Designing a small binder for chorismate mutase

A methionine stands near the start of a helix in chorismate mutase, with an arginine on the loop just before it. These residues, two helical stretches and a second loop form the target site for a 63-residue minibinder.

Target sequence: MPDDIGVISMVTKAVRGAIKVEDNRAMLIQEASIRLMKELITRNSIAEMDVVSIIFSITKDLTRLNPATSLRSIGFHEIPLFCVQEAFIEGQHSRIIRVLLTFNADEEKTPQPVYLNGAEILRPDLTA

Starting binder: QSDSDDANFTEEDVREMEEYIARMRAEIEANPGDDGEEERREMLNAAEDLLEMMRAQVRAQQQ

Folding the sequences together gives this model.
Amino acid sequence: MPDDIGVISMVTKAVRGAIKVEDNRAMLIQEASIRLMKELITRNSIAEMDVVSIIFSITKDLTRLNPATSLRSIGFHEIPLFCVQEAFIEGQHSRIIRVLLTFNADEEKTPQPVYLNGAEILRPDLTA
Amino acid sequence: QSDSDDANFTEEDVREMEEYIARMRAEIEANPGDDGEEERREMLNAAEDLLEMMRAQVRAQQQ
Repeated sequence: MPDDIGVISMVTKAVRGAIKVEDNRAMLIQEASIRLMKELITRNSIAEMDVVSIIFSITKDLTRLNPATSLRSIGFHEIPLFCVQEAFIEGQHSRIIRVLLTFNADEEKTPQPVYLNGAEILRPDLTA
Repeated sequence: QSDSDDANFTEEDVREMEEYIARMRAEIEANPGDDGEEERREMLNAAEDLLEMMRAQVRAQQQ
């Protein structure tokens, strides 16, 4: 696929994101999941056809909806979706949805992570 | 009963979603044509789809 003269090579890249959910309610988990995914897609200019897989994690205090369920109304029906419980670390932040989005992109693309609605505290280095 | 492998919705979930949808519709009506209208309508559509899933699951649980 690579050529000698300026031709863009497609490779597999990954990008992370997170969002804090206001409360453990299904509609709020849905809203947060959709906002996070749409911002990741927009910020990184990702076409749905280029998405390889989407892995969510949720903290144990989010129990009313699987984030993967919330994506069904906006597409992603044919893309592998998976959700795990976030590893528990004493003192961890509450009500966090995290995502790892794997996608095919130009080799030179720099993935742009997204941290929303209070999740910015997980990566203060990115906002400084 | 075989539905979503990640759903266990209750009647309370249904009522909360109905109220949430009503507020979303009211917000859209109050702000016609503003910059956020497309996103709010998309979120409303997603909420309506989830409500239908919730209702179907709760109906399947009833005896």

All structures are computed rather than measured, as is every verdict on whether binding rises, falls or holds. Each step changes the binder and compares it with the reference, the best design so far. Changes carry forward only where stated.

Step 1. What does Asp5Lys do in the binder's opening loop? Prediction: affinity is expected to stay about the same. Asp5 only grazes the target's Arg72, and lysine finds no steady partner. Nearby, binder Phe9 shifts from target Leu65 to Ala26.

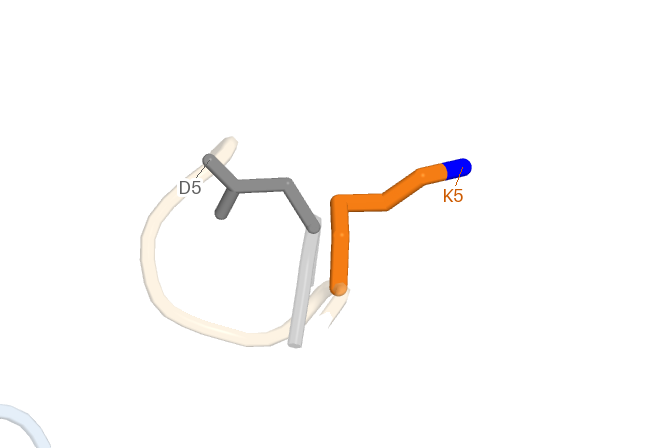
Asp5Lys, with the old binder overlaid on the new pose and no target residue in range; close-ups show old side chains in gray, new ones in orange and target residues in blue. Each close-up shows one of several predicted models, with close polar atoms joined by dashes; the discussion ignores those that don't recur across predictions.

Step 2. What happens with Glu16Phe and Glu42Phe, one on each binder helix? Prediction: the pair is expected to reduce affinity. The glutamates form salt bridges with the target's Arg25 and Lys38. The rings pack against those residues, and Phe42 reaches target Ile74, but packing probably cannot replace the charge pairing.

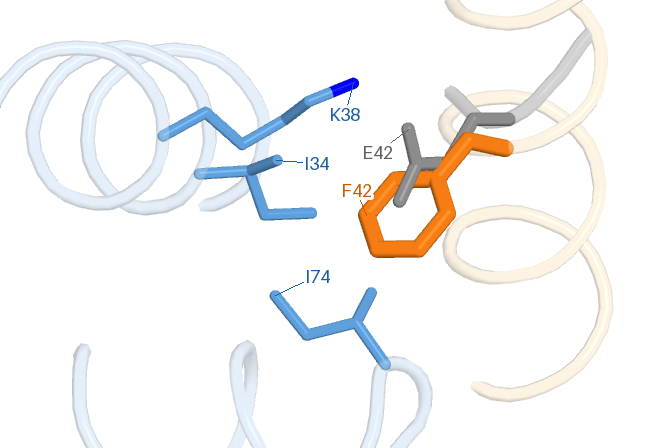
Glu42Phe with target Ile34, Lys38 and Ile74.

Step 3. How do Glu16Asp and Tyr20Thr fare on the first helix? Prediction: together they are predicted to impair binding. Aspartate keeps the charge but loses the salt bridge to target Arg25. Threonine still packs on target Met27 but lacks tyrosine's hydrogen bond to Glu31. Either side chain may be too short.

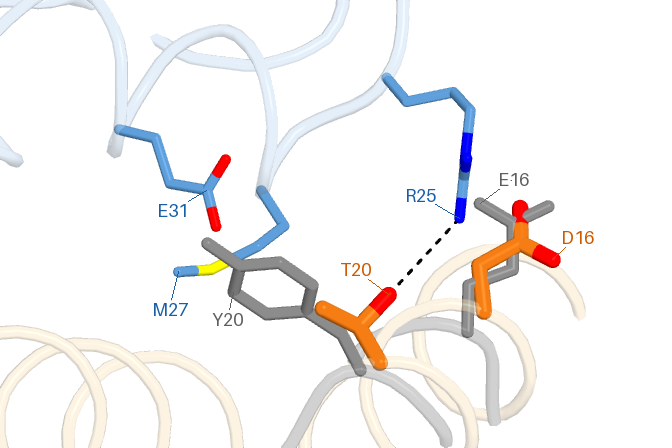
Tyr20Thr and Glu16Asp with target Arg25, Met27 and Glu31.

Step 4. What comes of Ser4Leu and Asp6Asn in the opening loop? Prediction: they are expected to enhance affinity, and this design becomes the reference. Serine makes little contact, whereas leucine packs on the target's Ala68 and Thr69. Aspartate hydrogen-bonds to target Asn66; asparagine bonds to that residue's backbone and to Thr69, where it also packs. The loop seems better anchored, though neither change can be credited alone.

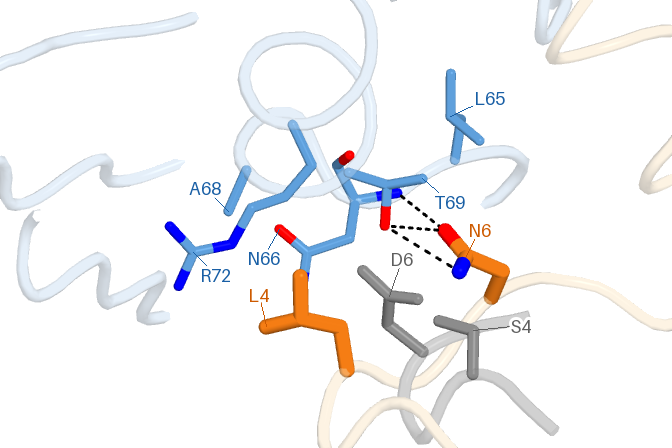
Asp6Asn and Ser4Leu with target Leu65, Asn66, Ala68, Thr69 and Arg72.

Step 5. Does Asn8Gln, further along the loop, matter? Prediction: no clear shift in affinity is expected. Both amides merely brush the target's Arg64, although a backbone hydrogen bond appears between that arginine and binder Ala7.

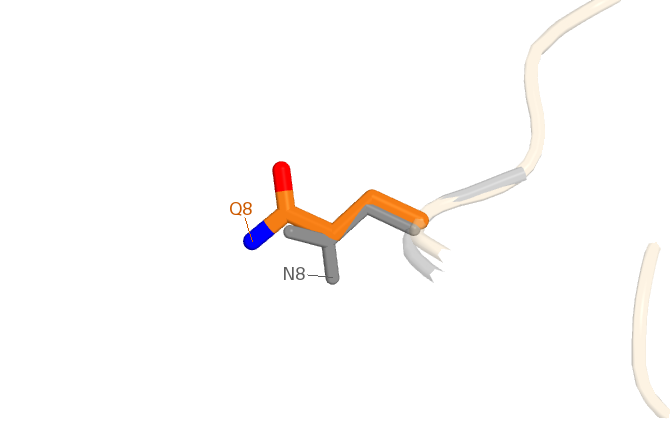
Asn8Gln, with no target residue near enough to draw.

Step 6. What does Leu50Glu do on the second helix? Prediction: it is predicted to impair binding. Leucine packs against the target's Ala26, Gln30 and Leu65. Glutamate keeps only Leu65 and hydrogen-bonds to target Thr69, which binder Asn6 releases. A charge probably suits this largely nonpolar patch poorly.

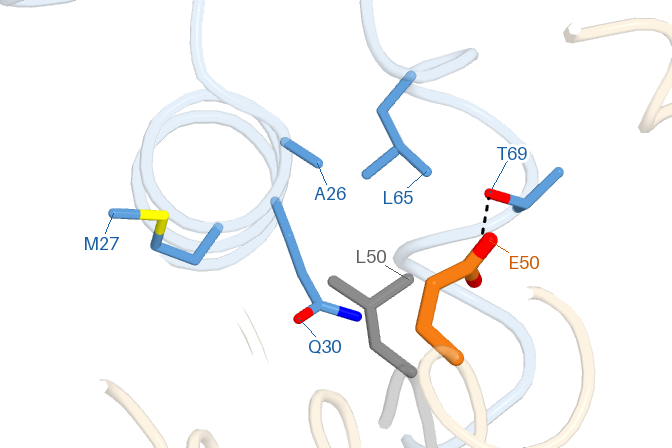
Leu50Glu with target Ala26, Met27, Gln30, Leu65 and Thr69.

Step 7. How about Met53Gln and Gln57Asn, later in that helix? Prediction: binding is predicted to hold about level. Methionine's packing on target Thr69 gives way to a faint touch on Ser73, and position 57 has no steady contact either way. That packing appears dispensable.

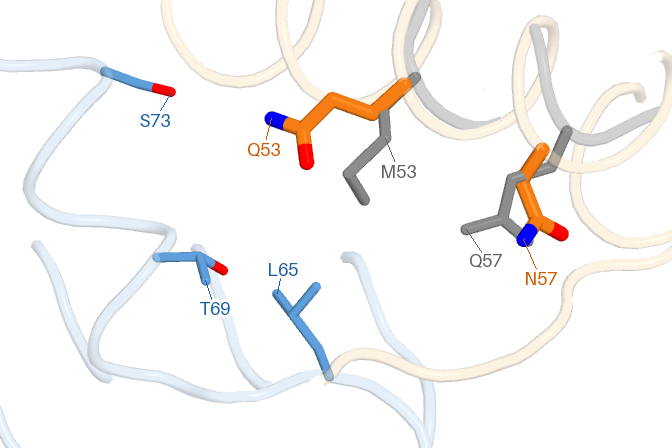
Met53Gln and Gln57Asn with target Leu65, Thr69 and Ser73.

Step 8. What follows from Asn6Met in the loop? Prediction: affinity is expected to remain much as it is. Methionine gives up the hydrogen bonds to the target's Asn66 and Thr69 and hardly touches the latter. The contacts do not explain why this is tolerated.

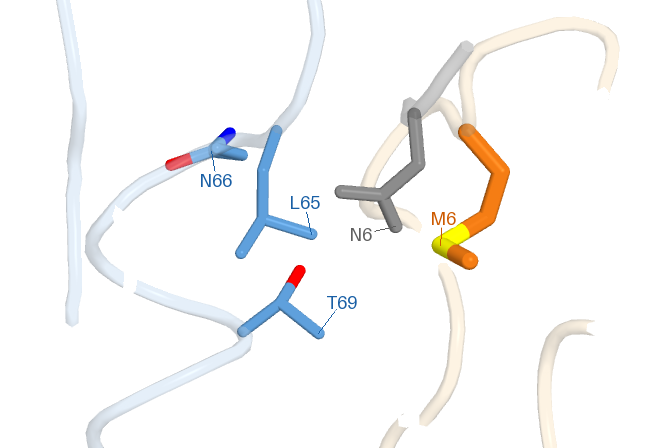
Asn6Met with target Leu65, Asn66 and Thr69.

Step 9. What is the effect of Phe9Tyr in the loop with Met54Trp on the second helix? Prediction: the combination is expected to reduce affinity. Position 9 trades packing on target Ala26 for a hydrogen bond to the Arg64 backbone. Tryptophan takes over Ala26, which methionine only skims, and binder Asn6 loses its hydrogen bonds. The larger side chains may push the loop out of place.

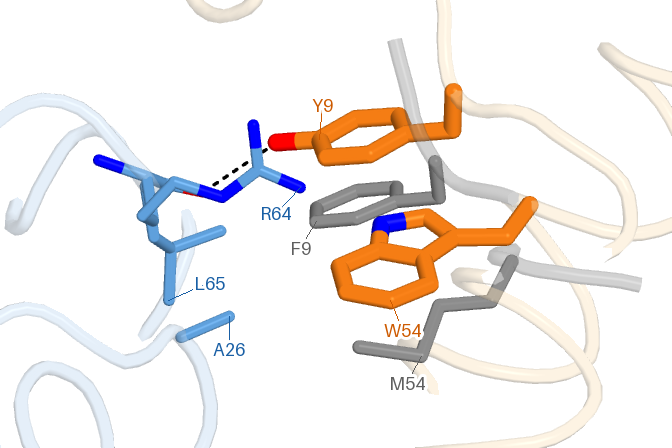
Phe9Tyr and Met54Trp with target Ala26, Arg64 and Leu65.

Step 10. Where does Met43His, on the second helix, lead? Prediction: it should preserve the modelled affinity. Histidine packs on the target's Glu31 and Ile34 as methionine does, suggesting that this partly polar spot accepts either.

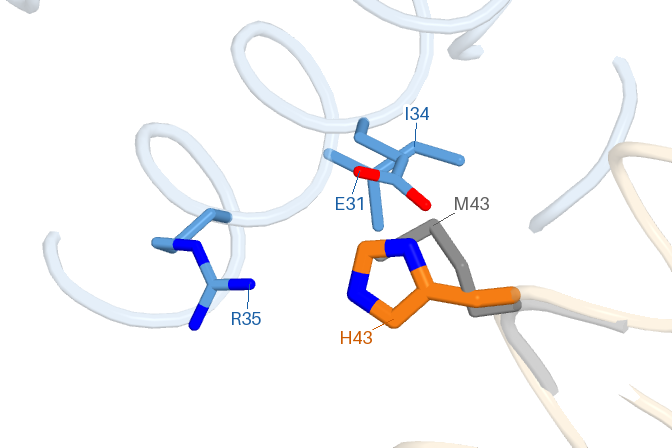
Met43His with target Glu31, Ile34 and Arg35.

Step 11. How does Leu50Ala fare? Prediction: binding is predicted to be impaired. Alanine loses the packing on the target's Ala26 and Leu65 and scarcely reaches Gln30. Taken with the glutamate result, this suggests a need for both bulk and nonpolar character.

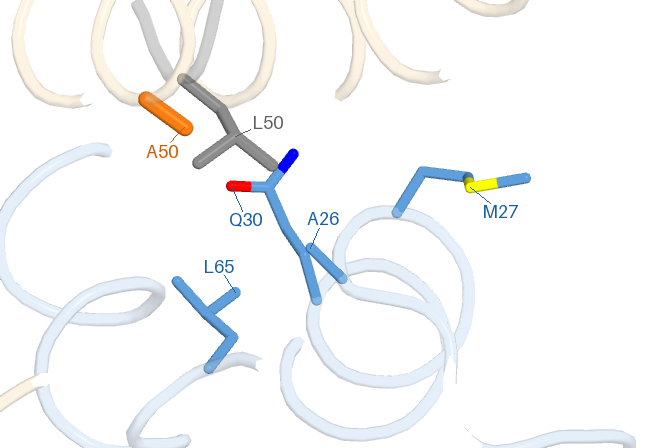
Leu50Ala with target Ala26, Met27, Gln30 and Leu65.

Step 12. What happens when Phe9Lys is paired with Ala47Tyr on the second helix? Prediction: they are expected to reduce affinity sharply. In the reference, Phe9 rests on target Ala26 and Ala47 lies lightly against Gln30. The variant has no reliable bound structure, so its contacts are unknown. A charge in a nonpolar spot or a crowding ring could be responsible.

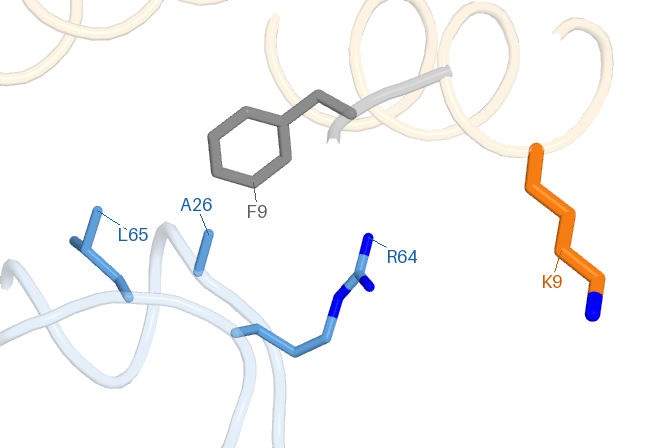
Phe9Lys, overlaid on the earlier design's pose, with target Ala26, Arg64 and Leu65.

Step 13. What does Asp5Lys do now, between Leu4 and Asn6? Prediction: it is predicted to improve binding and joins the reference. Both residues only graze target Asn66. Binder Ala7 gains a backbone hydrogen bond to target Arg64, but that bond brings no predicted benefit in step 5, so the contacts leave the gain unexplained. The contrast with step 1 suggests that neighbors matter.

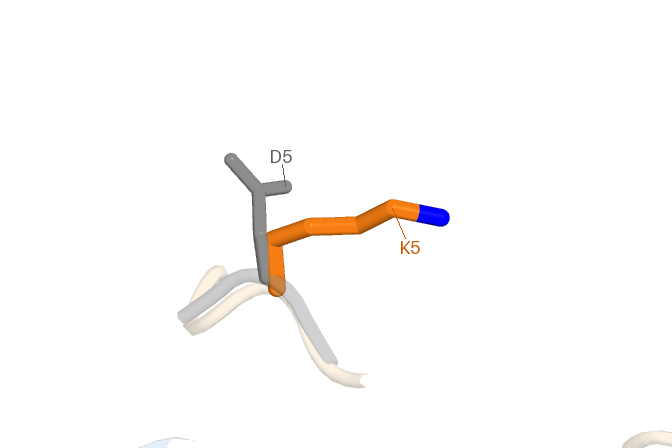
Asp5Lys, with no target residue near enough to draw.

Step 14. And Asn6Tyr, next door? Prediction: a large reduction in affinity is expected. Asparagine packs on the target's Leu65 and Thr69 and hydrogen-bonds to Asn66 and Thr69; tyrosine retains only the Thr69 packing. Binder Leu4 and Ala7 also lose contacts. Since methionine is tolerated in step 8, the rigid ring may do more harm than the missing bonds.

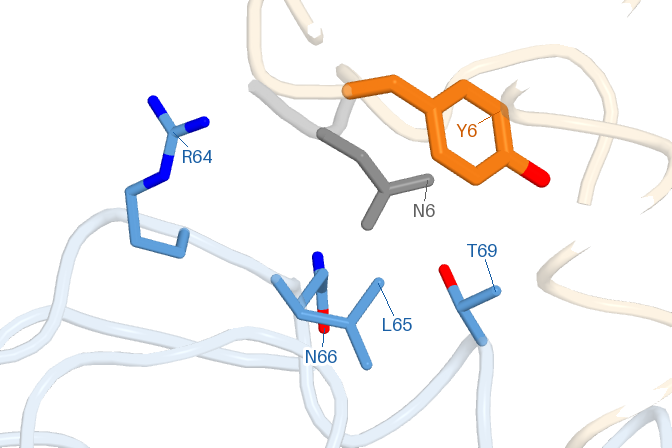
Asn6Tyr with target Arg64, Leu65, Asn66 and Thr69.

Step 15. What does Phe9Met do on its own? Prediction: it is predicted to impair binding. Methionine still packs on target Ala26, but binder Met53 leaves target Thr69. That loss is tolerated in step 7, so the contacts explain little; phenylalanine's shape may simply fit better.

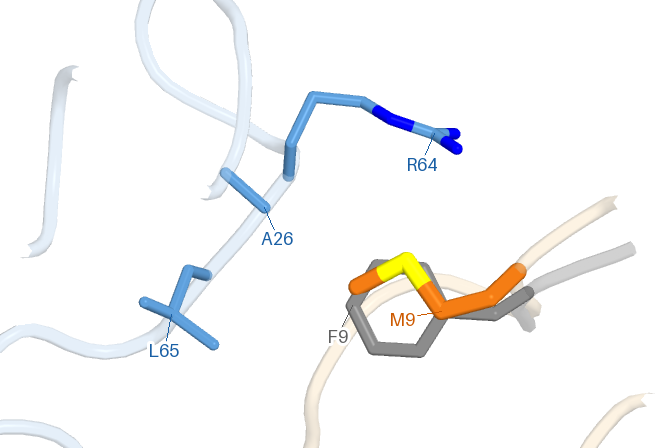
Phe9Met with target Ala26, Arg64 and Leu65.

Step 16. Does Gln1Asn, at the binder's tip, make a difference? Prediction: affinity is expected to be essentially unchanged. Either amide just brushes the target's Arg72, so this end probably contributes little.

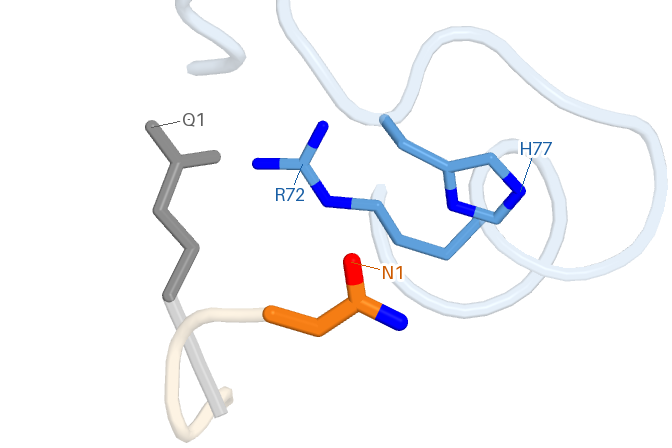
Gln1Asn, with the old binder overlaid on the new pose, beside target Arg72 and His77.

Step 17. How do Leu4Lys and Ala7Trp affect the loop? Prediction: they are predicted to impair binding severely. Lysine abandons leucine's packing on the target's Ala68 and Thr69. Tryptophan lies on target Leu65 and Thr69, giving up alanine's packing and backbone bond with Arg64, while binder Asn6 loses its hydrogen bonds. The loop appears dislodged, by either change or both.

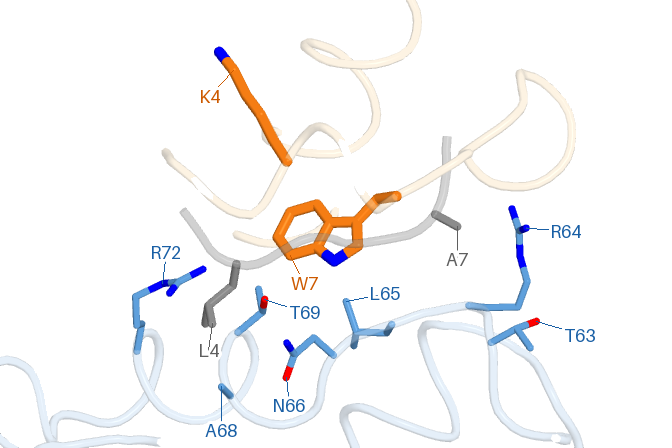
Ala7Trp and Leu4Lys with target Arg64, Leu65, Asn66, Ala68 and Thr69.

Step 18. What results from Tyr20Lys on the first helix? Prediction: it is expected to reduce affinity. Lysine keeps the packing on target Met27 but loses the hydrogen bond to Glu31, forming no salt bridge despite its opposite charge. Threonine also loses that bond, so tyrosine's well-placed hydroxyl probably matters.

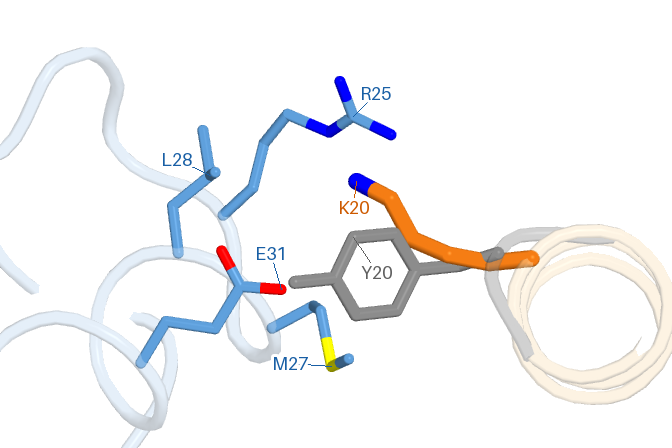
Tyr20Lys with target Arg25, Met27, Leu28 and Glu31.

Step 19. What does Ala47Asn do on the second helix? Prediction: it is expected to enhance affinity and is carried forward. Alanine hardly meets the target's Gln30, whereas asparagine hydrogen-bonds to both Gln30 and Glu31. Binder Glu16 and Tyr20 add packing on target Met27 and Glu31, respectively. A compact amide seems to suit this polar pair.

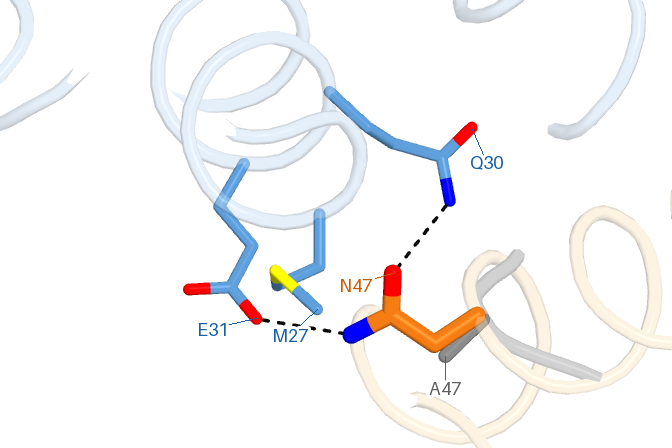
Ala47Asn with target Met27, Gln30 and Glu31.

The best design carries Ser4Leu, Asp5Lys, Asp6Asn and Ala47Asn. It is predicted to bind far better than the start, with a confidently modelled interface.

Final binder: QSDLKNANFTEEDVREMEEYIARMRAEIEANPGDDGEEERREMLNANEDLLEMMRAQVRAQQQ

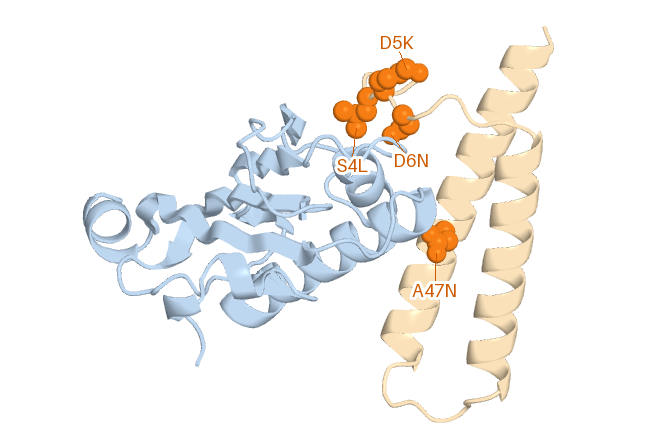
The final complex, with the target in pale blue, the binder in pale orange and side chains that differ from the start as orange spheres.

For this target, the predictions favor a nonpolar center: binder Leu50 against target Ala26, Gln30 and Leu65, with binder Phe9 also on Ala26. Beside it, they favor binder Tyr20, spanning target Met27 and Glu31, and a small amide at 47 bonding to target Gln30 and Glu31. Glutamates at binder positions 16 and 42 pair with the target's Arg25 and Lys38, though they are only tested in paired changes.

The favored loop has leucine at 4, lysine at 5, asparagine at 6 and alanine at 7, lying along the target from Arg64 to Thr69. Binder positions 1, 8, 43, 53 and 57 tolerate the replacements tried. The predictions argue against shrinking or charging position 50, replacing the aromatic residues at 9 and 20, and placing large rings at 6 or, less certainly, at 7 and 47.